# Binder swaps at the ZNF717 KRAB interface

The target is the KRAB domain of human zinc finger protein 717.

Target sequence: VSFEEVAVHFTWEEWQDLDDAQRTLYRDVMLETYSSLVSLGHYITKPEMIFKLEQGAEPWIVEETPNLRLSA

Starting minibinder: MSEEERIKIALEKFEILKEILKMIEKLLIERIEEGLDNYVKEAEEIVKELKEKYADIKKFDKIIKIFEKLKNILKREVEKFKKELKAEQ

A model of the two together, with the target as the first chain:
């Protein structure tokens, strides 16, 4: 099982629609999911998203179609 | 019931589900079989309720999905643990 199989990402637009409680719940469950996978012996290189969540940074992603993905 | 009250109730259920999933993980790590099936059943009931009653609240569908995926991982680990115990007999 990889972290990407369980990860759910929000775009900036979706993230802006979340209130503080929803954002907290999302952070908690994503961090708990990572912790559980590691604790149960599913070695997973720590994803950038998890670093962001641990630092309190905003975890949204740029969801672009083709040509500008790397400019985010 | 107001939307705010529905959200509060759903958040309480998410917290309960989070605690149940933590307990399942703890029992797996400690290799304790007793109670595991009951906790998995409780987690499944809460996920079902969240999907049926609260998935219409914006963005809860994605949060419910994360919890469901974690529950499924833990359930698979419980089944694996039970097979390991049976093989040790």
């Amino acid at each position: 099982v990889s972290f990407e199989e369980v990860a759910v990402h929000f775009t900036w637009e979706e993230w802006q629609d979340l209130d503080d409680a929803q954002r907290t719940l999302y952070r908690d469950v994503m961090l708990e999911t990572y912790s559980s996978l590691v604790s149960l012996g599913h070695y997973i290189t720590k994803p950038e998203m998890i670093f962001k969540l641990e630092q309190g940074a905003e975890p949204w992603i740029v969801e672009e179609t083709p040509n500008l993905r790397l400019s985010a | 019931m107001s939307e705010e009250e529905r959200i509060k109730i759903a958040l309480e259920k998410f917290e309960i589900l989070k605690e149940i999933l933590k307990m399942i993980e703890k029992l797996l790590i400690e290799r304790i079989e007793e109670g595991l099936d009951n906790y998995v059943k409780e987690a499944e009931e809460i996920v079902k309720e969240l999907k049926e009653k609260y998935a219409d609240i914006k963005k809860f569908d994605k949060i419910i999905k994360i919890f469901e995926k974690l529950k499924n991982i833990l359930k698979r680990e419980v089944e694996k643990f039970k097979k390991e115990l049976k093989a040790e007999q």

None of these binders has been made or tested, so all structures and binding effects are computed predictions.

## The far end of helix 3 and the loop before the helix

Modeling suggests that with the first swap, I73F, the binder keeps about the same affinity. In helix 3, Ile73 rests against target Val1, Val6 and Leu37. Phenylalanine leaves Val6 and reaches target Ser36, Leu40 and His42, an apparently even trade. The starting design stays.

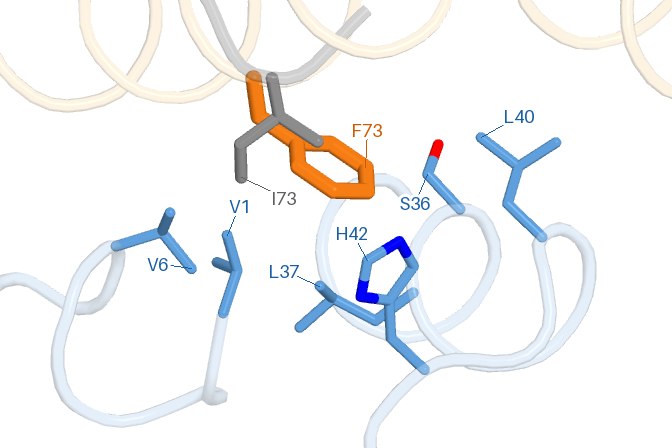
I73F, with the old side chain gray, the new one orange, and target Val1, Val6, Ser36, Leu37, Leu40 and His42 blue. Each close-up shows one of several predicted models, with close polar atoms joined by dashes; the text follows the consensus of the predictions, so the two can differ.

Predicted affinity following K59I decreases slightly against the best design so far, and the swap is dropped. This loop lysine lies against target Phe10, Glu14 and Leu18 and forms a salt bridge with Asp17. Isoleucine keeps Phe10 and Leu18 and adds target Gln22, but a bulky, uncharged side chain may sit poorly beside the acidic residues.

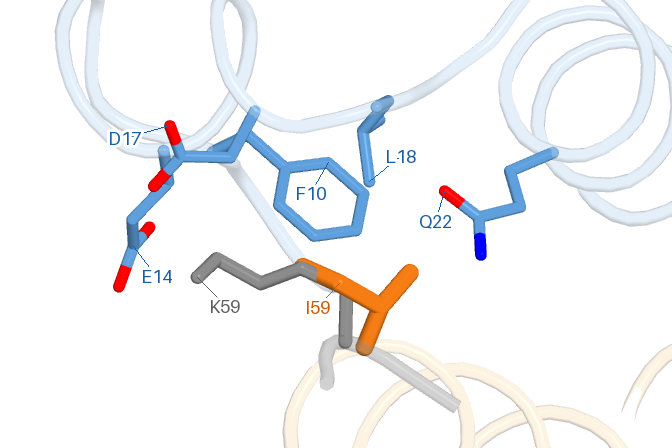
K59I beside target Phe10, Glu14, Asp17, Leu18 and Gln22.

F60T does essentially nothing to predicted binding and is not kept. At the start of helix 3, Phe60 leans on target Gln22, which threonine only grazes, so the ring seems to contribute little.

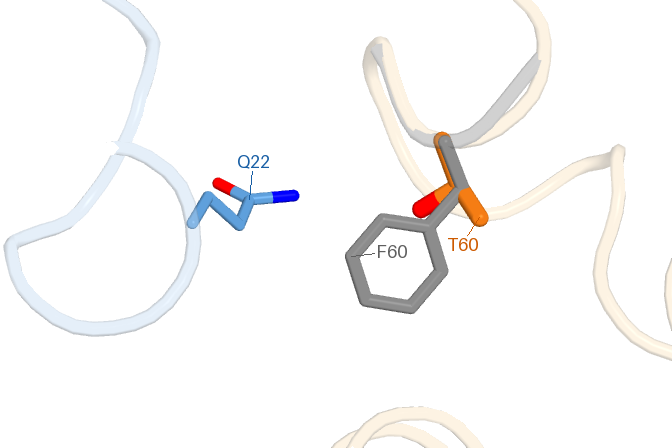
F60T beside target Gln22.

With K58Y, the binder is expected to grip about as well as before. In the loop, tyrosine replaces the salt bridge to target Asp17 with a hydrogen bond and preserves the backbone hydrogen bond to target Gln22. Either polar contact appears to serve, and Lys58 stays.

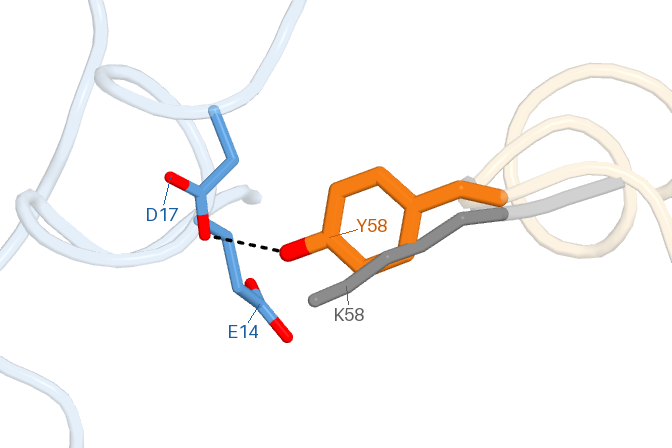
K58Y beside target Glu14 and Asp17.

In the E77W trial, the modeled interaction is preserved. Late in helix 3, Glu77 hydrogen-bonds to target His42, whereas tryptophan spreads over target Ser36, Leu37, Leu40 and Gly41. The added packing may merely offset the lost bond, and the swap is set aside.

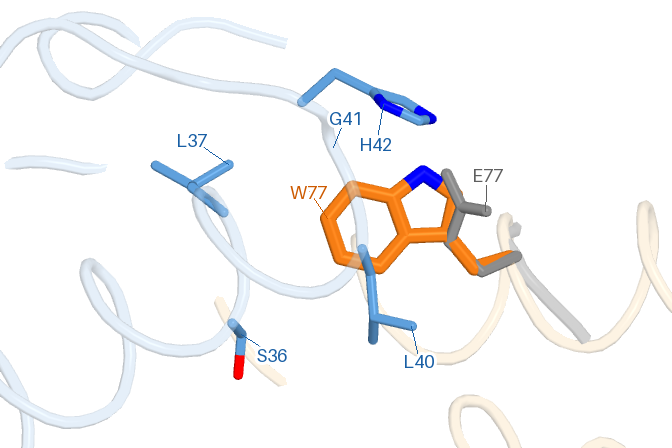
E77W beside target Ser36, Leu37, Leu40, Gly41 and His42.

Modeling suggests that I73G costs the binder affinity, so Ile73 stays. The variant cannot be placed reliably on the target. Glycine has no side chain to cover target Val1, Val6 and Leu37 and tends to loosen helices, either of which could explain the loss.

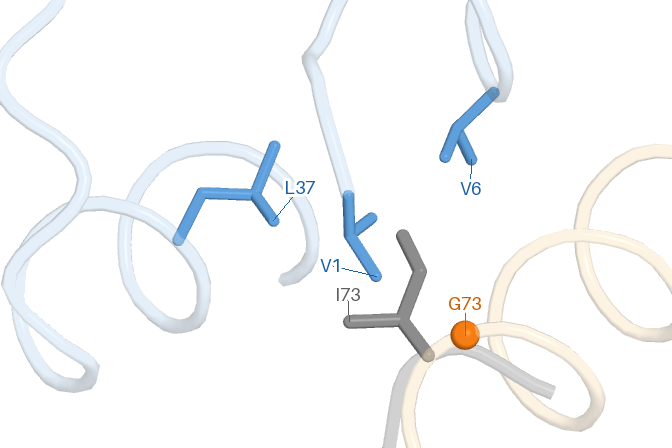
I73G beside target Val1, Val6 and Leu37.

## Helix 1 and the middle of helix 3

Computed affinity decreases following E25S, which is dropped. In helix 1, Glu25 hydrogen-bonds to target Ser36 and Ser39 despite the like charge of nearby target Glu32. Serine may be too short for those bonds, though the variant's binding geometry is uncertain.

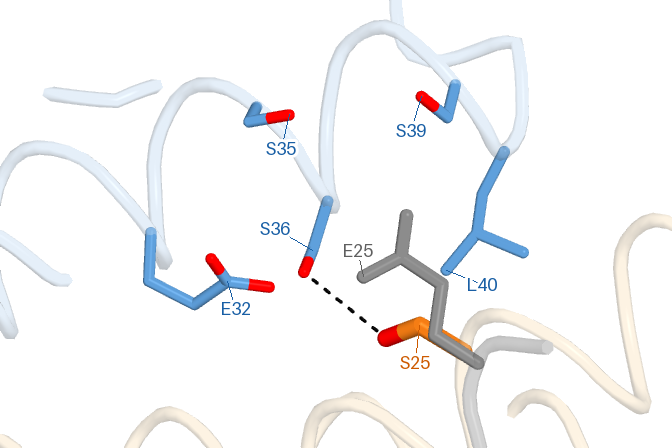
E25S beside target Glu32, Ser35, Ser36, Ser39 and Leu40.

What I66A does to predicted binding is improve it. Midway along helix 3, Ile66 contacts target Val8, Tyr26, Val29 and Met30, while alanine reaches only the valines. Elsewhere, binder Leu11, Lys18 and Leu70 gain packing against target Leu25, Asp28 and Val29, respectively. The smaller side chain may let both helices settle more snugly. This becomes the best design so far.

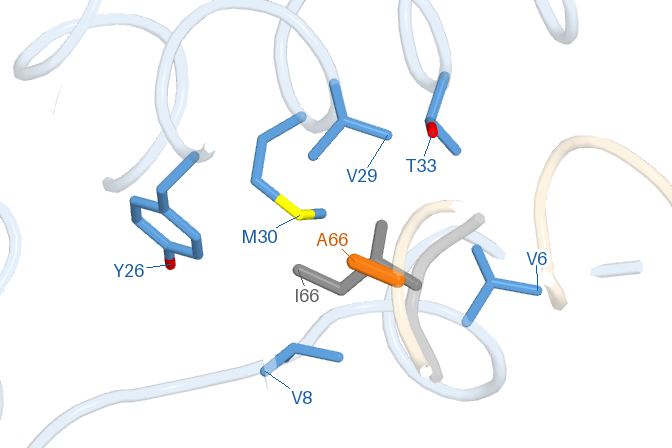
I66A beside target Val8, Tyr26, Val29 and Met30.

With I63H, the modeled grip is about the same. In helix 3, histidine keeps isoleucine's contacts with target Gln22 and Leu25, adds Tyr26 and hydrogen-bonds to the Gln22 backbone. Binder Leu11 and Lys18 lose packing, however, perhaps cancelling the gain. Ile63 stays.

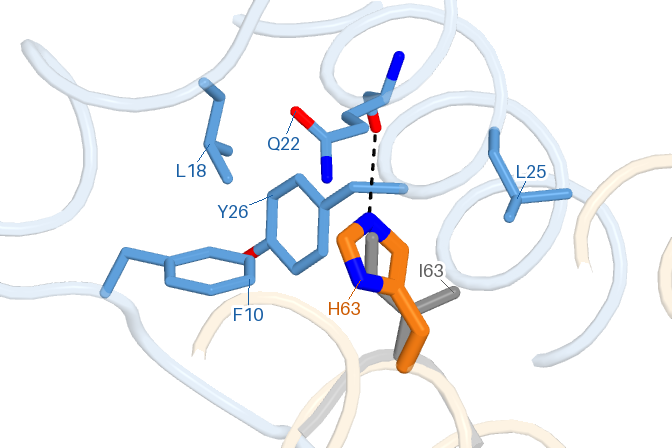
I63H beside target Gln22, Leu25 and Tyr26.

In the K62H trial, the predicted interaction is weakened. Lys62 of helix 3 lies along target Val8 and Phe10, hydrogen-bonds to the His9 backbone and forms a salt bridge with Glu14. The shorter, mostly neutral histidine retains only the packing, which suggests that the charged tip matters. Lys62 is kept.

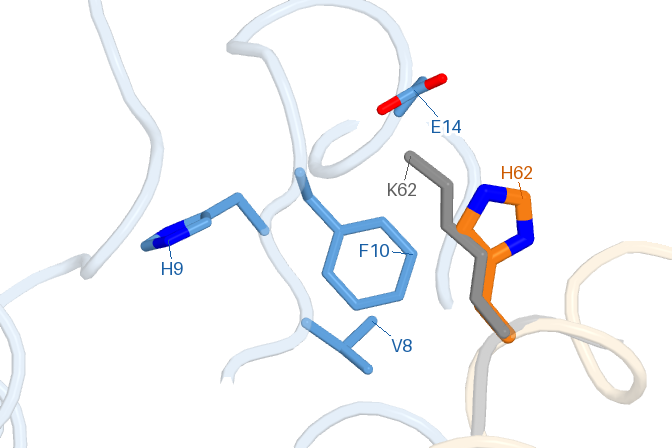
K62H beside target Val8, His9, Phe10 and Glu14.

Modeling suggests a large loss of affinity upon F14W/E25K/L70T, and the set is discarded. Beforehand, binder Phe14 meets target Leu25, Glu25 bonds to target Ser36 and Ser39, and Leu70 covers target Val29, Glu32 and Thr33. The swaps enlarge a ring, reverse a charge and shorten a hydrophobic side chain. With no dependable model of the new complex, none can be singled out.

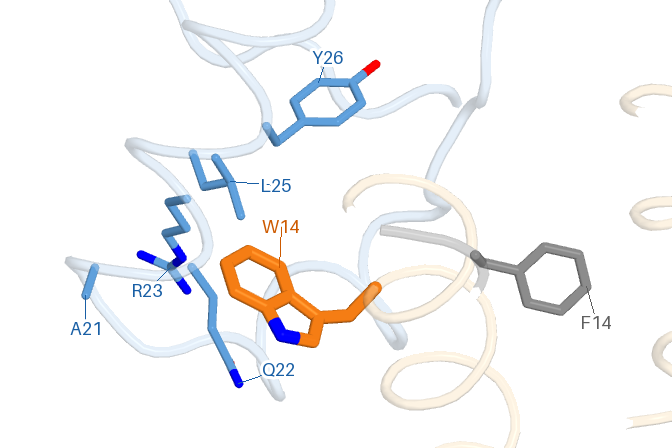
F14W, with the old binder laid onto the new pose, beside target Ala21, Gln22, Arg23, Leu25 and Tyr26.

## The ends of the interface

The effect of I7K/K59G/F60M is to improve predicted binding. Early in helix 1, Ile7 has no lasting target contact, but lysine forms a salt bridge with target Asp19. In the loop, Gly59 gives up the bridge to target Asp17 and most of its packing, while Met60 takes over against target Gln22. The new charge pair or a freer loop may help, but neither is tested alone. All three swaps carry forward.

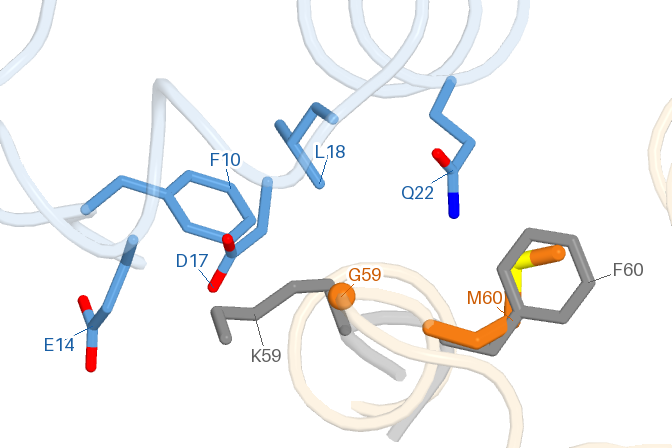
K59G/F60M beside target Phe10, Glu14, Asp17, Leu18 and Gln22.

Predicted affinity increases following I73L, which joins the best design so far. Here Ile73 touches target Val6 and Leu37, and leucine exchanges Val6 for Val1. Binder Lys69 also gains a hydrogen bond to the backbone of target Ala7. Given the glycine and phenylalanine trials, this patch seems to need a hydrophobic side chain, with shape counting for more than extra bulk.

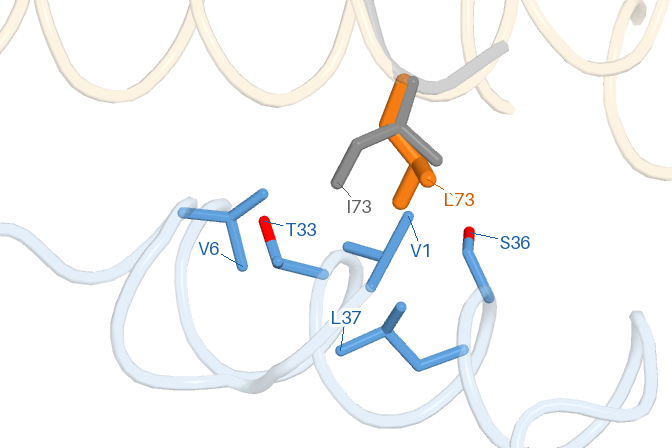
I73L beside target Val1, Val6 and Leu37.

## Around target Val8, Phe10 and Glu32

With K58H/A66I/K69A, the binder is expected to grip far worse, and the set is dropped. His58 retains the loop's contacts and adds a hydrogen bond to the backbone of target Glu14. Ile66 again reaches target Tyr26 and Met30, while Ala69 still touches target Val6 but loses the bonds to the Glu5 and Ala7 backbones. The earlier I66A trial implicates the restored bulk, and the missing bonds may add to the cost.

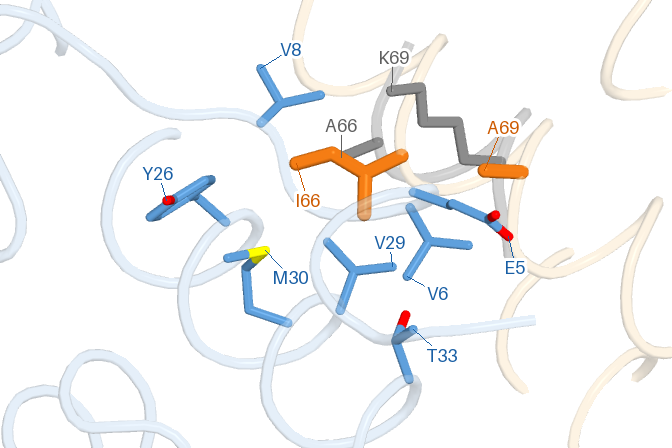
A66I/K69A beside target Glu5, Val6, Val8, Tyr26, Val29 and Met30.

In the K22Q trial, the computed interaction is preserved. Lys22 of helix 1 only brushes target Glu32, whereas glutamine hydrogen-bonds to it. Such a bond may gain little over bonding to water, and Lys22 stays.

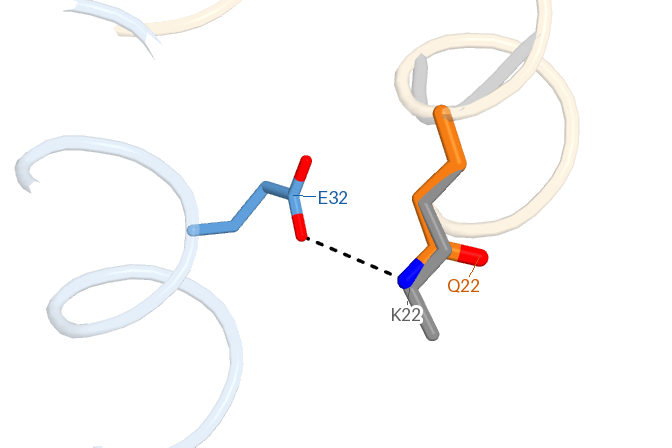
K22Q beside target Glu32.

Modeling suggests that E25K/K62M/A66I sharply lowers affinity. Lys25 turns the repulsion with target Glu32 into a salt bridge and moves its hydrogen bond from target Ser36 to Ser35. Met62 loses the polar links to target His9 and Glu14, and Ile66 puts bulk back against target Tyr26 and Met30. These last two changes echo earlier unfavorable residues and could mask any benefit of the new bridge. None is kept.

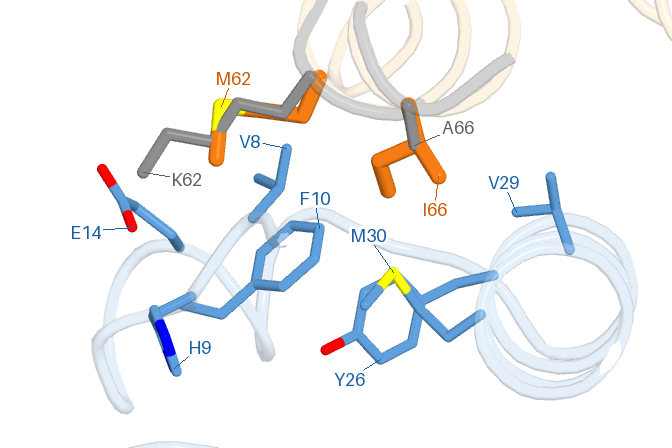
K62M/A66I beside target Val8, His9, Phe10, Glu14, Tyr26, Val29 and Met30.

Predicted affinity falls steeply following K58Y/G59I/K62F, and the set is discarded. Tyr58 hydrogen-bonds to target Asp17 but loses the backbone bond to Gln22. Ile59 presses on target Phe10, Glu14 and Leu18, where glycine makes little contact. Phe62 keeps lysine's packing without its bonds to target His9 and Glu14. The single swaps point to position 62 as the likeliest cause, with some cost from 59.

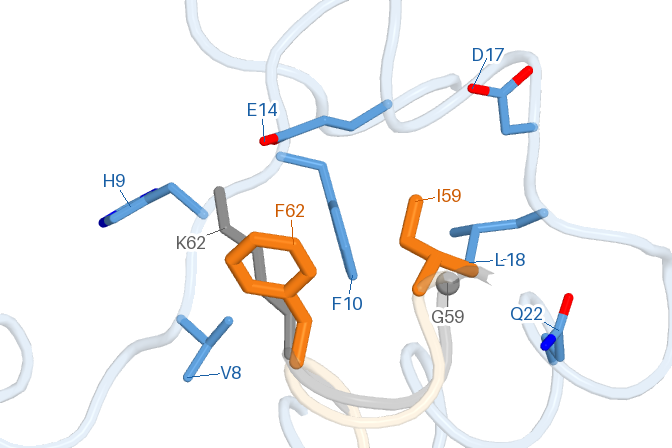
G59I/K62F beside target Val8, His9, Phe10, Glu14 and Leu18.

What K22Y/G59W/I63L does to modeled binding is reduce it, so it is not kept. Tyr22, like lysine, scarcely reaches target Glu32. Trp59 covers target Phe10, Glu14, Asp17 and Leu18, and Leu63 adds target Tyr26 to its Gln22 contact. Meanwhile, binder Lys62 loses packing against target Glu14, and Lys69 its bond to target Glu5. A bulky loop may unsettle helix 3, though this trial cannot separate the swaps.

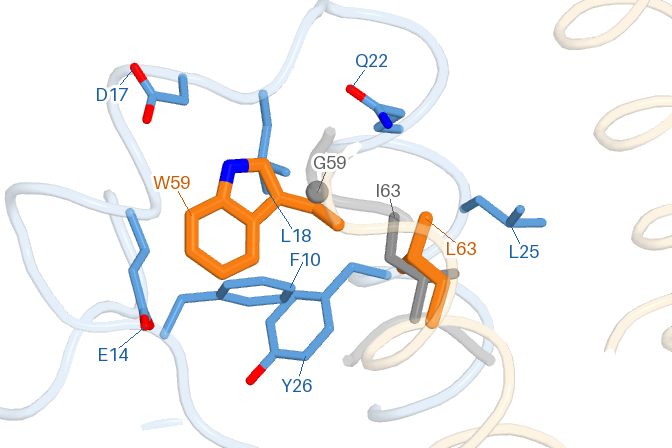
G59W/I63L beside target Phe10, Glu14, Asp17, Leu18, Gln22 and Tyr26.

With K65L, the predicted grip is about the same. Both side chains reach from helix 3 to target Val8, so lysine's hydrocarbon stem seems sufficient, and Lys65 stays.

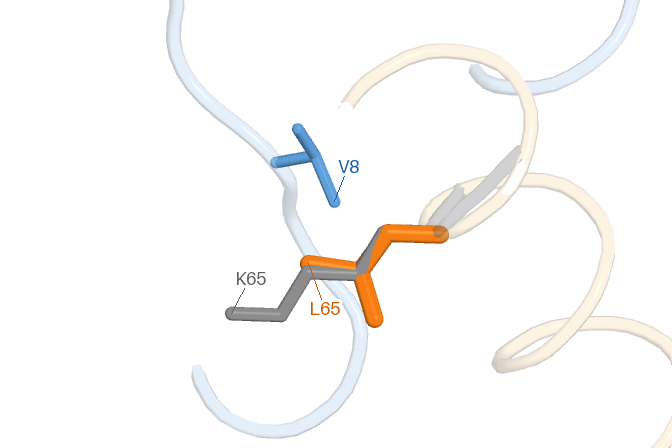
K65L beside target Val8.

## The whole interface

The best design overall carries I7K/K59G/F60M/I66A/I73L. Its interface is modeled with confidence, and it is predicted to bind far better than the start.

Final sequence: MSEEERKKIALEKFEILKEILKMIEKLLIERIEEGLDNYVKEAEEIVKELKEKYADIKGMDKIIKAFEKLKNLLKREVEKFKKELKAEQ

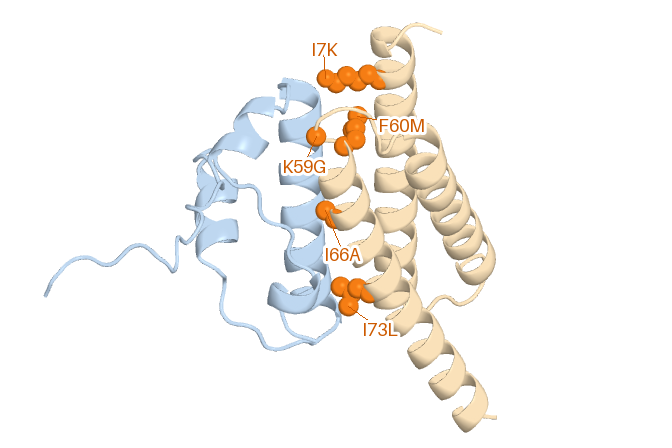
The final complex, with the target pale blue, the binder pale orange and the side chains that differ from the start as orange spheres.

The predictions favor a binder whose helix 3 fits the target's hydrophobic surface without crowding it. That means a small alanine at 66 against target Val8 and Val29, and leucine at 73 against target Val1 and Leu37. Binder Phe14, Phe67 and Leu70 add packing around target Leu25 and Val29, although no trial isolates their contributions.

Around this core, the models prefer long polar side chains, most clearly Lys62 for target His9 and Glu14, and Glu25 for target Ser36. Support for Lys69 along the target backbone, Lys7 beside target Asp19 and glycine at 59 comes only from combined swaps. Binder positions 22, 58, 60, 63, 65 and 77 each tolerate the single swap tried.

The changes to avoid are bulk at 66, large hydrophobic residues at 59, loss of the lysine at 62, and trimming 25 to serine or 73 to glycine. Against this target, a side chain that touches more residues often brings no gain in predicted binding.